# Side-chain substitutions in a minibinder against FlgN

The helical surface addressed here, on the FlgN protein of an unclassified Dehalobacter, interleaves hydrophobic side chains with charged ones. A binder has to cover the former without leaving the latter short of water or polar partners. All structures and effects below were computed, and none was measured.

Target sequence: MPKKTIRALLEIYQRLLPQCEQHLAVLTEYNKVLDDYQTSKQDKKTLSHPETADALVLTDQEEIFDALLQKFSETRAQTFVGFKSNIDKTSQLKNELCQAIGVLQFRNELLKSYLSDAEYRQFCEVHDALRISLDKIREIDQQIIPKIQTELESVKIELFRIRGVKKMKFAYGSPVSREPRFIDKSK

Starting binder sequence: MSRINKNMSYEERREALEKDLKEYYEKNFGDDPGGSLFVEYGLALFDIKYLKELIAEVREERRRR

Computed backbone of the complex, before any changes:
Amino acid sequence: MPKKTIRALLEIYQRLLPQCEQHLAVLTEYNKVLDDYQTSKQDKKTLSHPETADALVLTDQEEIFDALLQKFSETRAQTFVGFKSNIDKTSQLKNELCQAIGVLQFRNELLKSYLSDAEYRQFCEVHDALRISLDKIREIDQQIIPKIQTELESVKIELFRIRGVKKMKFAYGSPVSREPRFIDKSK
Amino acid sequence: MSRINKNMSYEERREALEKDLKEYYEKNFGDDPGGSLFVEYGLALFDIKYLKELIAEVREERRRR
């Protein structure tokens, strides 16, 4: 019984490893696309004196970014569901092992008693390789997240400016002209 | 488990999500490699989805001017 459960746990880790490597490649590409997009925005901001094409170029870049953002959002959502599903399965298997062994808390070292030295080393090698791959994914996300948050702040500011008039409408229960329009007498 | 609802700000929802993901990680025996990724990947996904929503709102508001 414990050995079958341990084999099932190892199998899940073995399936996760190539999925993590595949997603690392996707995230690396996404990180590069974000850099290119942000650099292109900055270059147009500093370079923009051609009367002919600025609006058209910005629209093209926005459409390209939207398509990439949509693709990456969908890919991440599917990956996250898969990660959660596999974690739920490993949690169930670890609980089964704990009950079968008679312990409260799972630790990898518990597997030594049920595996040969070669089997235990294989388990540890797969576990360590998976952790390294996940650390690399986390490192790239630590680069991606600040870039996304920079774009979030930019978009929040734009939305706030557009909705400035709507804040005045938020005061429906009191006259908007409670403060006279003459406040803008500052020059 | 889940403390997130649509009446919360982005910052409140993100903080609640992080807390939920960390609690889930603790229940998975601490050593699970997938659990470690679960927190960071979930937060990145949330931020990307929120950015998409804000961009759509800005474009709708621009169209209405």

The 65-residue binder had two helices joined by a loop, and the second helix made most of the contacts. Each mutant was built from and compared with the reference, the best design up to that point.

## 1. G34H and F38D

In the binder, Gly34 of the loop grazed target Ile87 and Leu134, while Phe38 of the second helix rested on Phe80 and Lys84. The substitutions were predicted to hurt binding and were dropped. His34 packed against target Ile87, but Asp38 made only glancing contacts. Putting a carboxylate in place of a ring beside hydrophobic residues was a plausible cause, although it was not tested alone.

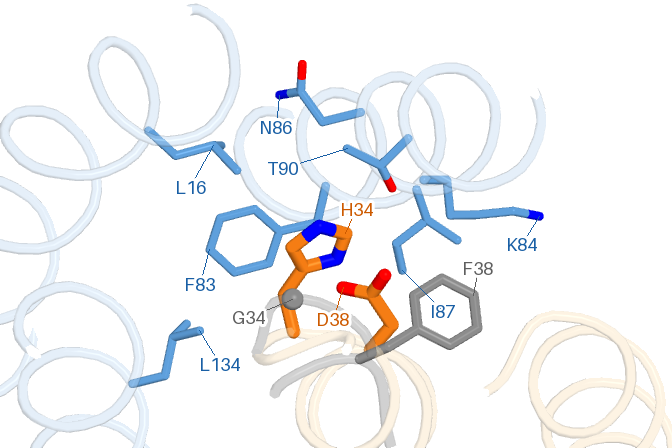
G34H and F38D near target Phe83, Lys84, Ile87 and Leu134, with old side chains gray, new ones orange and target residues blue. Throughout, dashed lines are the polar contacts of just the one model drawn; the text counts only contacts that most of the models share.

## 2. L45I and D47E

On the binder's second helix, Leu45 lay against target Arg76, Ala77 and Phe80, and Asp47 brushed Ile145, Ile148, Gln149 and Leu152. According to the structural model, this mutant bound far more weakly, and it was discarded. Ile45 lost target Ala77, while Glu47 kept the same faint contacts. Such small differences did not explain so large an effect.

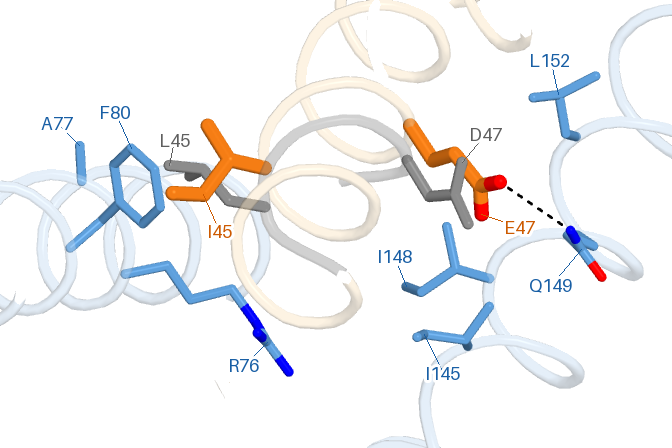
L45I and D47E with target Arg76, Ala77, Phe80, Ile148 and Gln149.

## 3. P33V and V58L

Binder Pro33, in the loop, sat against target Tyr13, His127, Leu130 and Arg131, and Val58, late in the second helix, met Glu158 and Leu159. The mutant was expected to bind more strongly and became the reference. Val33 exchanged target Tyr13 and Arg131 for Leu134, and the longer Leu58 added Val155. Both thus reached new aliphatic surface, and either could have supplied the gain.

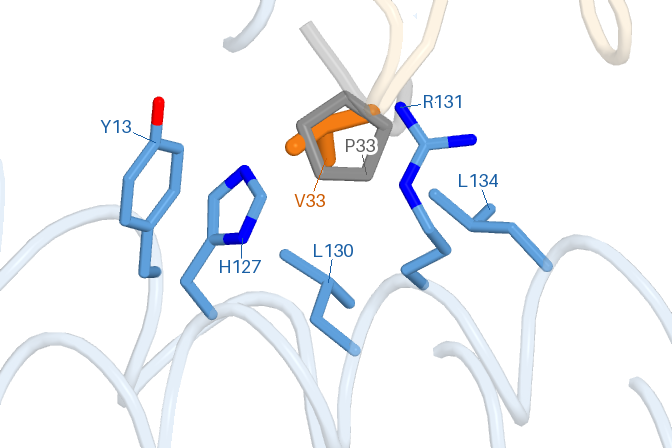
P33V with target Tyr13, His127, Leu130, Arg131 and Leu134.

## 4. F29P

Phe29, at the end of the binder's first helix, had no stable contact with the target. The proline mutant was modelled to associate about as readily as the reference and was not retained. Pro29 touched target Gln105, while binder Glu40 lost its packing on Arg138 and Gln142. Gains and losses may have cancelled.

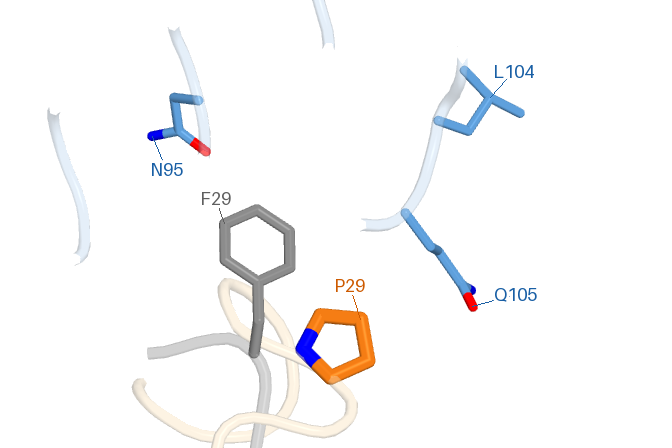
F29P with target Asn95, Leu104 and Gln105.

## 5. A44L and R62A

In the binder's second helix, Ala44 touched target Ile145, and Arg62 formed salt bridges with target Glu62 and Glu158. Together, the substitutions hurt predicted binding severely and were rejected. The binder shifted, with Leu44 additionally meeting target Ile148 and Gln149, and Ala62 lying against Leu56 and Phe170. The bulkier leucine may have forced the move, but its effect could not be separated from the loss of the salt bridges.

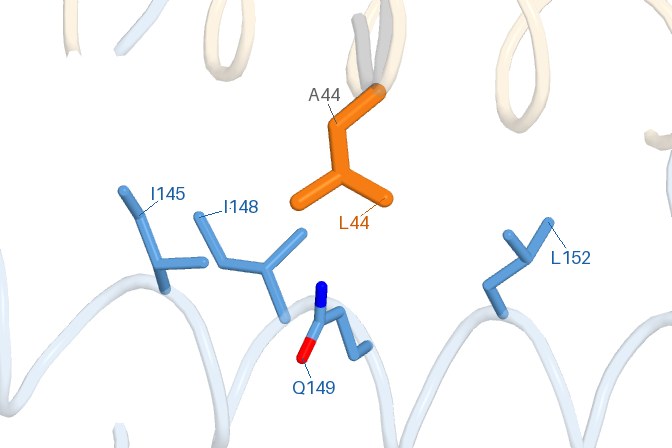
A44L with target Ile145, Ile148, Gln149 and Leu152, the old binder overlaid on the new pose.

## 6. R65Q

The binder's C-terminal Arg65 lay near the like charge of target Arg161. In the structural model, glutamine left binding essentially unaffected, so the reference stood. Gln65 only skimmed target Ile162 and Lys166. Repulsion at an exposed chain end was probably well screened by water already.

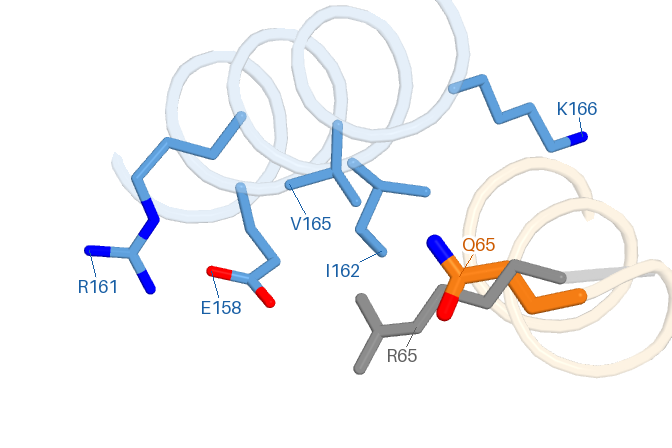
R65Q with target Arg161, Ile162 and Lys166.

## 7. R14K, L21V, Y24H and R62Y

On the binder's first helix, Arg14 grazed target Ile145 and Gln149, Leu21 grazed Phe80, and Tyr24 packed on Lys84 and hydrogen-bonded to Asp88. Binder Arg62 paired with target Glu62 and Glu158. Much weaker binding was predicted, and the mutant was set aside. All three shortened first-helix residues lost steady contact, while Tyr62 hydrogen-bonded to target Glu158 and leaned on Ile162. A loosened first helix may have contributed, but no substitution was isolated.

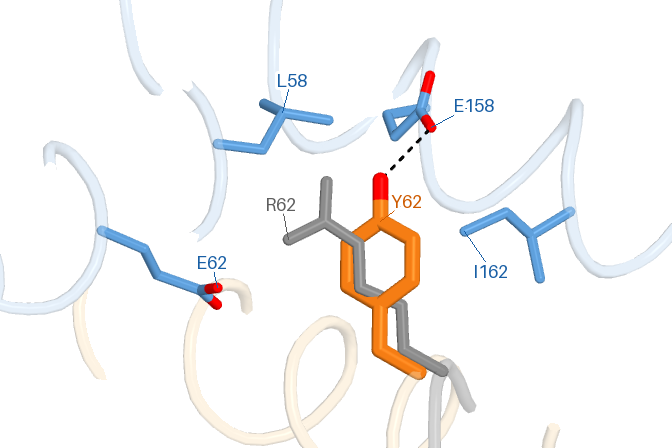
R62Y with target Leu58, Glu62, Glu158 and Ile162.

## 8. L45Q

Binder Leu45, midway along the second helix, packed against target Arg76 and Ala77. The glutamine mutant was computed to associate more readily and became the reference. Gln45 still lay along target Arg76, but now also hydrogen-bonded to it and to both the side chain and backbone of Ser73. Binder Lys52 gained a salt bridge to target Asp66. The amide apparently satisfied polar groups that a hydrocarbon could only cover.

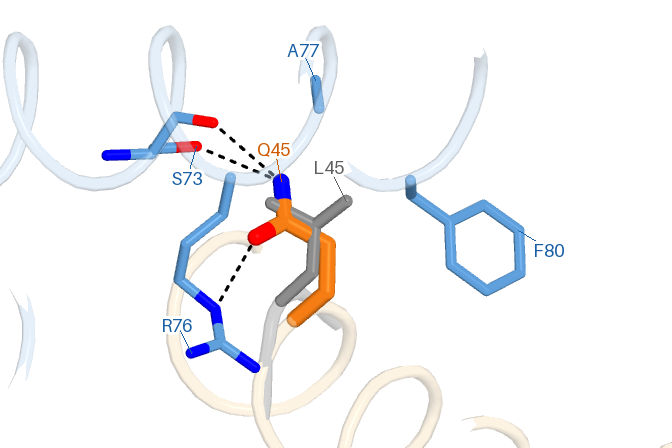
L45Q with target Ser73, Arg76, Ala77 and Phe80.

## 9. K52V

Lys52, on the binder's second helix, formed a salt bridge with target Asp66, hydrogen-bonded to its backbone and to Gln70, and packed on Leu69. Valine was predicted to hurt binding and was not kept. The pose shifted, leaving Val52 against target Leu69 and Ser73. In this background, the new packing seemingly did not repay the lost polar bonds.

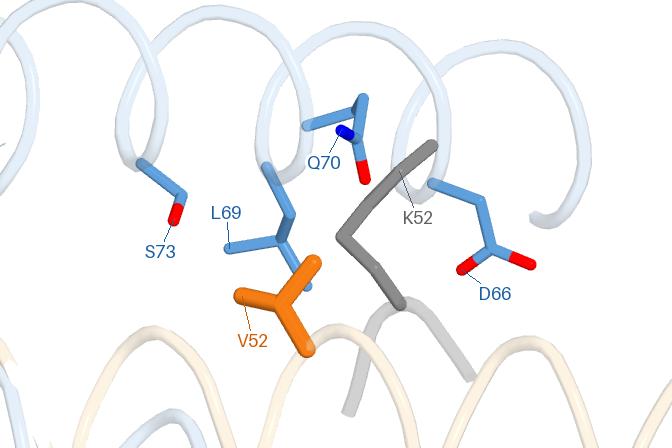
K52V with target Asp66, Leu69, Gln70 and Ser73.

## 10. L51I

Leu51, on the same binder helix, nestled among target Phe65, Leu69, Ile148, Glu151 and Leu152. According to the model, isoleucine decreased binding sharply, and leucine stayed. Ile51 kept all these neighbours except Glu151, while binder Ala44 lost target Ile145. The contacts alone hardly explained the size of the drop. Branching next to the backbone may have suited this snug hydrophobic site poorly.

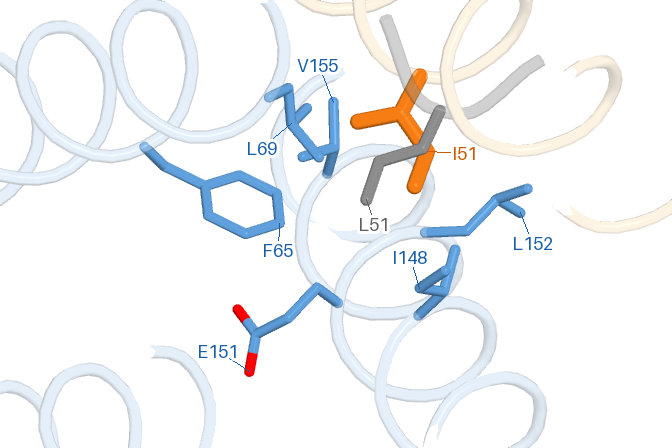
L51I with target Phe65, Leu69, Ile148, Glu151 and Leu152.

## 11. G34Y and Y41E

Binder Gly34 lightly touched target Ile87 and Leu134, while Tyr41, in the second helix, packed on Arg76 and Phe80 and hydrogen-bonded with Arg76. The mutant was expected to bind on par with the reference and was not carried forward. Tyr34 packed against target Leu16, Ile87 and Leu134, and Glu41 stayed on Phe80 and formed a salt bridge with Arg76. These interactions may have offset the loss of the ring at position 41.

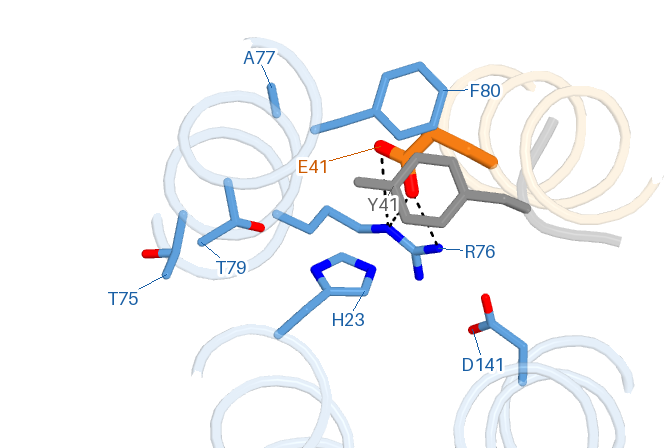
Y41E with target His23, Arg76, Thr79 and Phe80.

## 12. R14F and D47F

Binder Arg14 brushed target Ile145 and Gln149, and binder Asp47 now hydrogen-bonded to Gln149. The double mutant was modelled to associate far less readily and was discarded. Phe14 found no steady partner. Phe47 gave up the hydrogen bond to cover target Ile145, Ile148, Gln149 and Leu152, while binder Leu51 lost Ile148. Both mutants enlarging position 47 fared badly, suggesting limited room, though each carried another substitution.

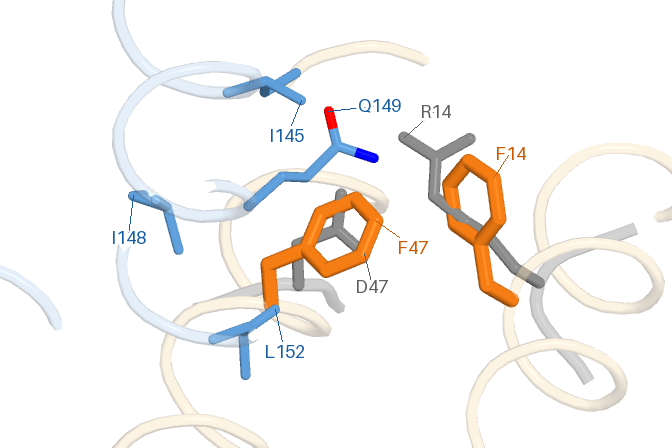
R14F and D47F with target Ile145, Ile148, Gln149 and Leu152.

## 13. S2I, L37Q, K52V and R62A

Binder Ser2 had no lasting target contact, and Leu37, early in the second helix, packed on target Leu134 and Ile137. Binder Lys52 bonded to target Asp66 and Gln70, and Arg62 to target Glu62 and Glu158. Stronger binding was predicted, and all four substitutions entered the reference.

The pose shifted. Gln37 stayed on target Leu134 and hydrogen-bonded to Asp135 and the Arg131 backbone. Val52 met target Leu69 and Ser73, Ala62 grazed Leu159 and Ile162, and Ile2 remained free. Binder Tyr25 newly engaged target Ile87 and Asp88. Since K52V alone had been unfavorable, the gain presumably depended on its companions, perhaps the Gln37 amide, although this was not isolated.

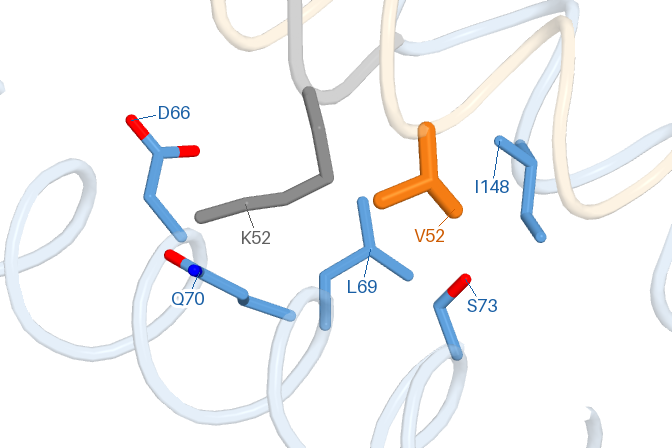
K52V with target Asp66, Leu69, Gln70 and Ser73.

## 14. M1Y, V33M, L58I and R65E

Binder Met1 had no steady partner, Val33 sat on target Leu130, Arg131 and Leu134, Leu58 touched Val155, and Arg65 skimmed Ile162 and Lys166. The set hurt predicted binding and was dropped. Tyr1 stayed free, Ile58 added target Lys156 and Leu159, and Glu65 paired with Arg163 and Lys166. Met33 traded target Arg131 and Leu134 for Tyr13 and His127, and binder Gln37 lost Arg131. Disruption around the loop may have outweighed the new salt bridges.

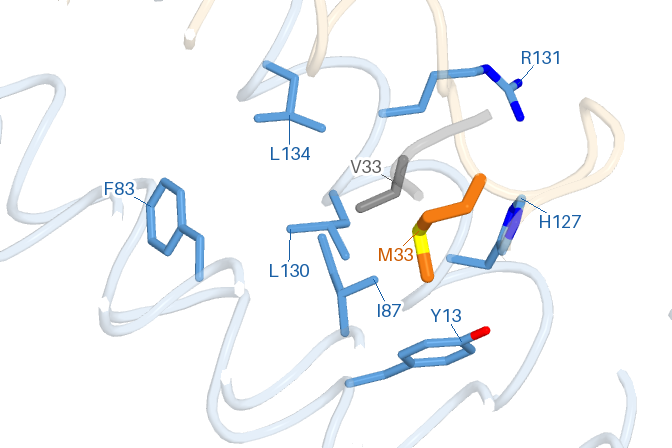
V33M with target Tyr13, His127, Leu130, Arg131 and Leu134.

## 15. K49L

Lys49, on the binder's second helix, made only marginal contact with target Ser73. The model showed binding largely unaffected by leucine, and the reference was kept. Leu49 was equally marginal, so the position probably lay too far out for added hydrophobicity to matter.

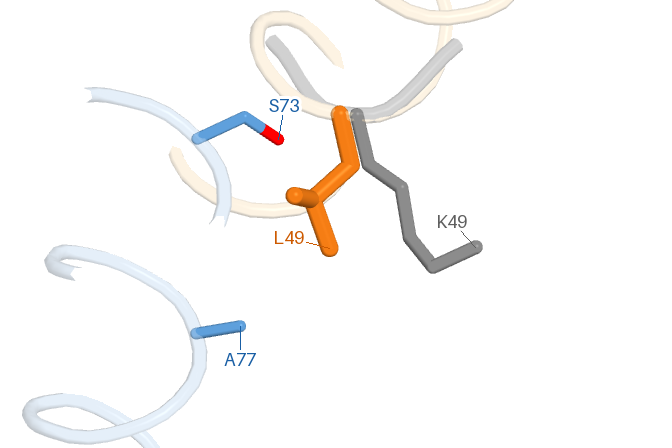
K49L with target Ser73 and Ala77.

## 16. V33I, Q37V, Q45L and V52L

In the binder, Val33 packed on target Leu130, Arg131 and Leu134, and Val52 on Leu69 and Ser73. Binder Gln37 hydrogen-bonded to target Arg131 and Asp135, and Gln45 to Arg76. The mutant was expected to bind far more weakly and was rejected. Ile33 moved toward target Tyr13 and His127, Val37 kept only Leu134, Leu45 lay on Arg76, Ala77 and Phe80, and Leu52 kept only Leu69. Losing the hydrogen bonds of both amides probably contributed, consistent with mutant 8.

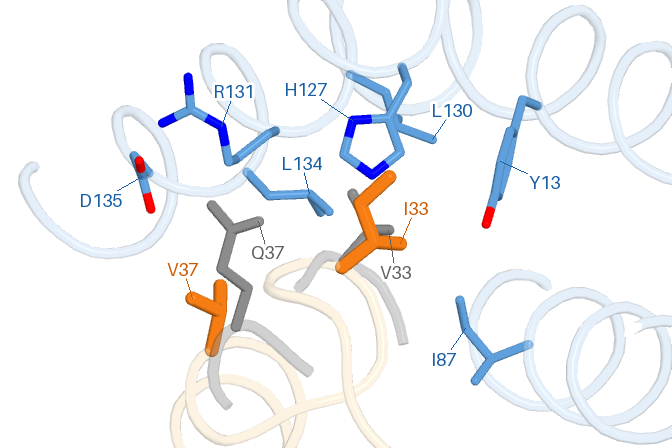
V33I and Q37V with target Tyr13, His127, Arg131, Leu134 and Asp135.

## 17. D31Y, V33L, L54F and A62L

In the binder's loop, Asp31 held target Arg131 through a salt bridge and a backbone hydrogen bond, and Val33 touched Leu130, Arg131 and Leu134. Binder Leu54 rested on target Leu152, and Ala62 grazed Leu159 and Ile162. The mutant was computed to associate less readily and was not adopted. In a shifted pose, Phe54 added target Lys156 and Leu62 packed on Glu158 and Leu159. Tyr31 lost steady contact, Leu33 turned toward target Tyr13 and His127, and Gln37 let go of Arg131. Releasing that arginine was a plausible cause.

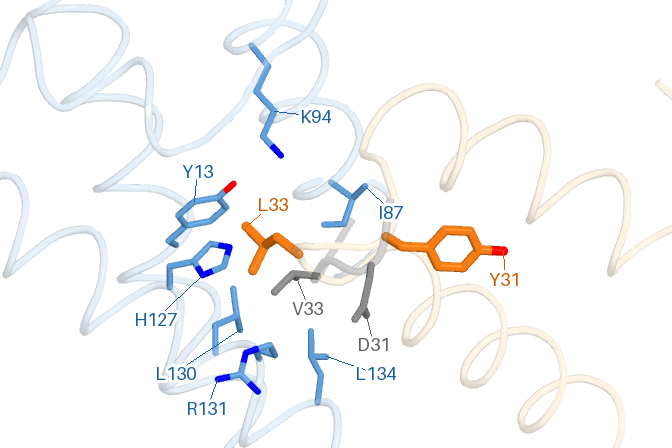
D31Y and V33L with target Tyr13, His127, Leu130, Arg131 and Leu134.

## The resulting design and its requirements

Mutant 13 was the best overall, carrying S2I, P33V, L37Q, L45Q, K52V, V58L and R62A. It was predicted to bind far better than the starting design, with a confidently modelled interface.

Final binder sequence: MIRINKNMSYEERREALEKDLKEYYEKNFGDDVGGSQFVEYGLAQFDIKYLVELIAELREEARRR

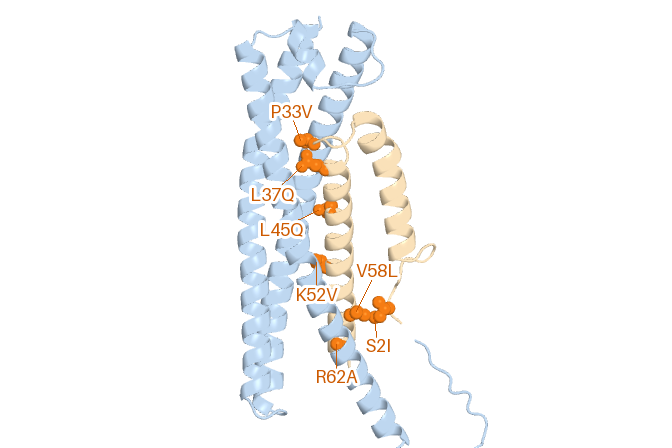
The final complex, with the target pale blue, the binder pale orange and side chains that differ from the start as orange spheres.

The predictions favored a hydrophobic contact strip interspersed with polar partners. Binder Phe38 and Tyr41 covered target Phe80 and Phe83 with aromatic rings, while aliphatic residues at 48, 51, 54, 55 and 58 followed the target from Ile145 to Val155. Leucine was clearly preferred to isoleucine at 51.

Glutamine was favored at binder position 45, beside target Arg76, and less certainly at 37, beside Arg131 and Asp135. In the loop, the favored design held target Arg131 with Asp31 and Asp32 and placed a compact valine at 33 against Leu134. Binder Glu40, Arg59 and Glu61 supplied further complementary charges.

The predictions argued against larger side chains at binder positions 33, 44 and 47, aspartate at 38 and loss of Asp31, though each was tested only in combination. Valine at 52 was favored only alongside other substitutions, and single changes at 49 and 65 offered no predicted gain.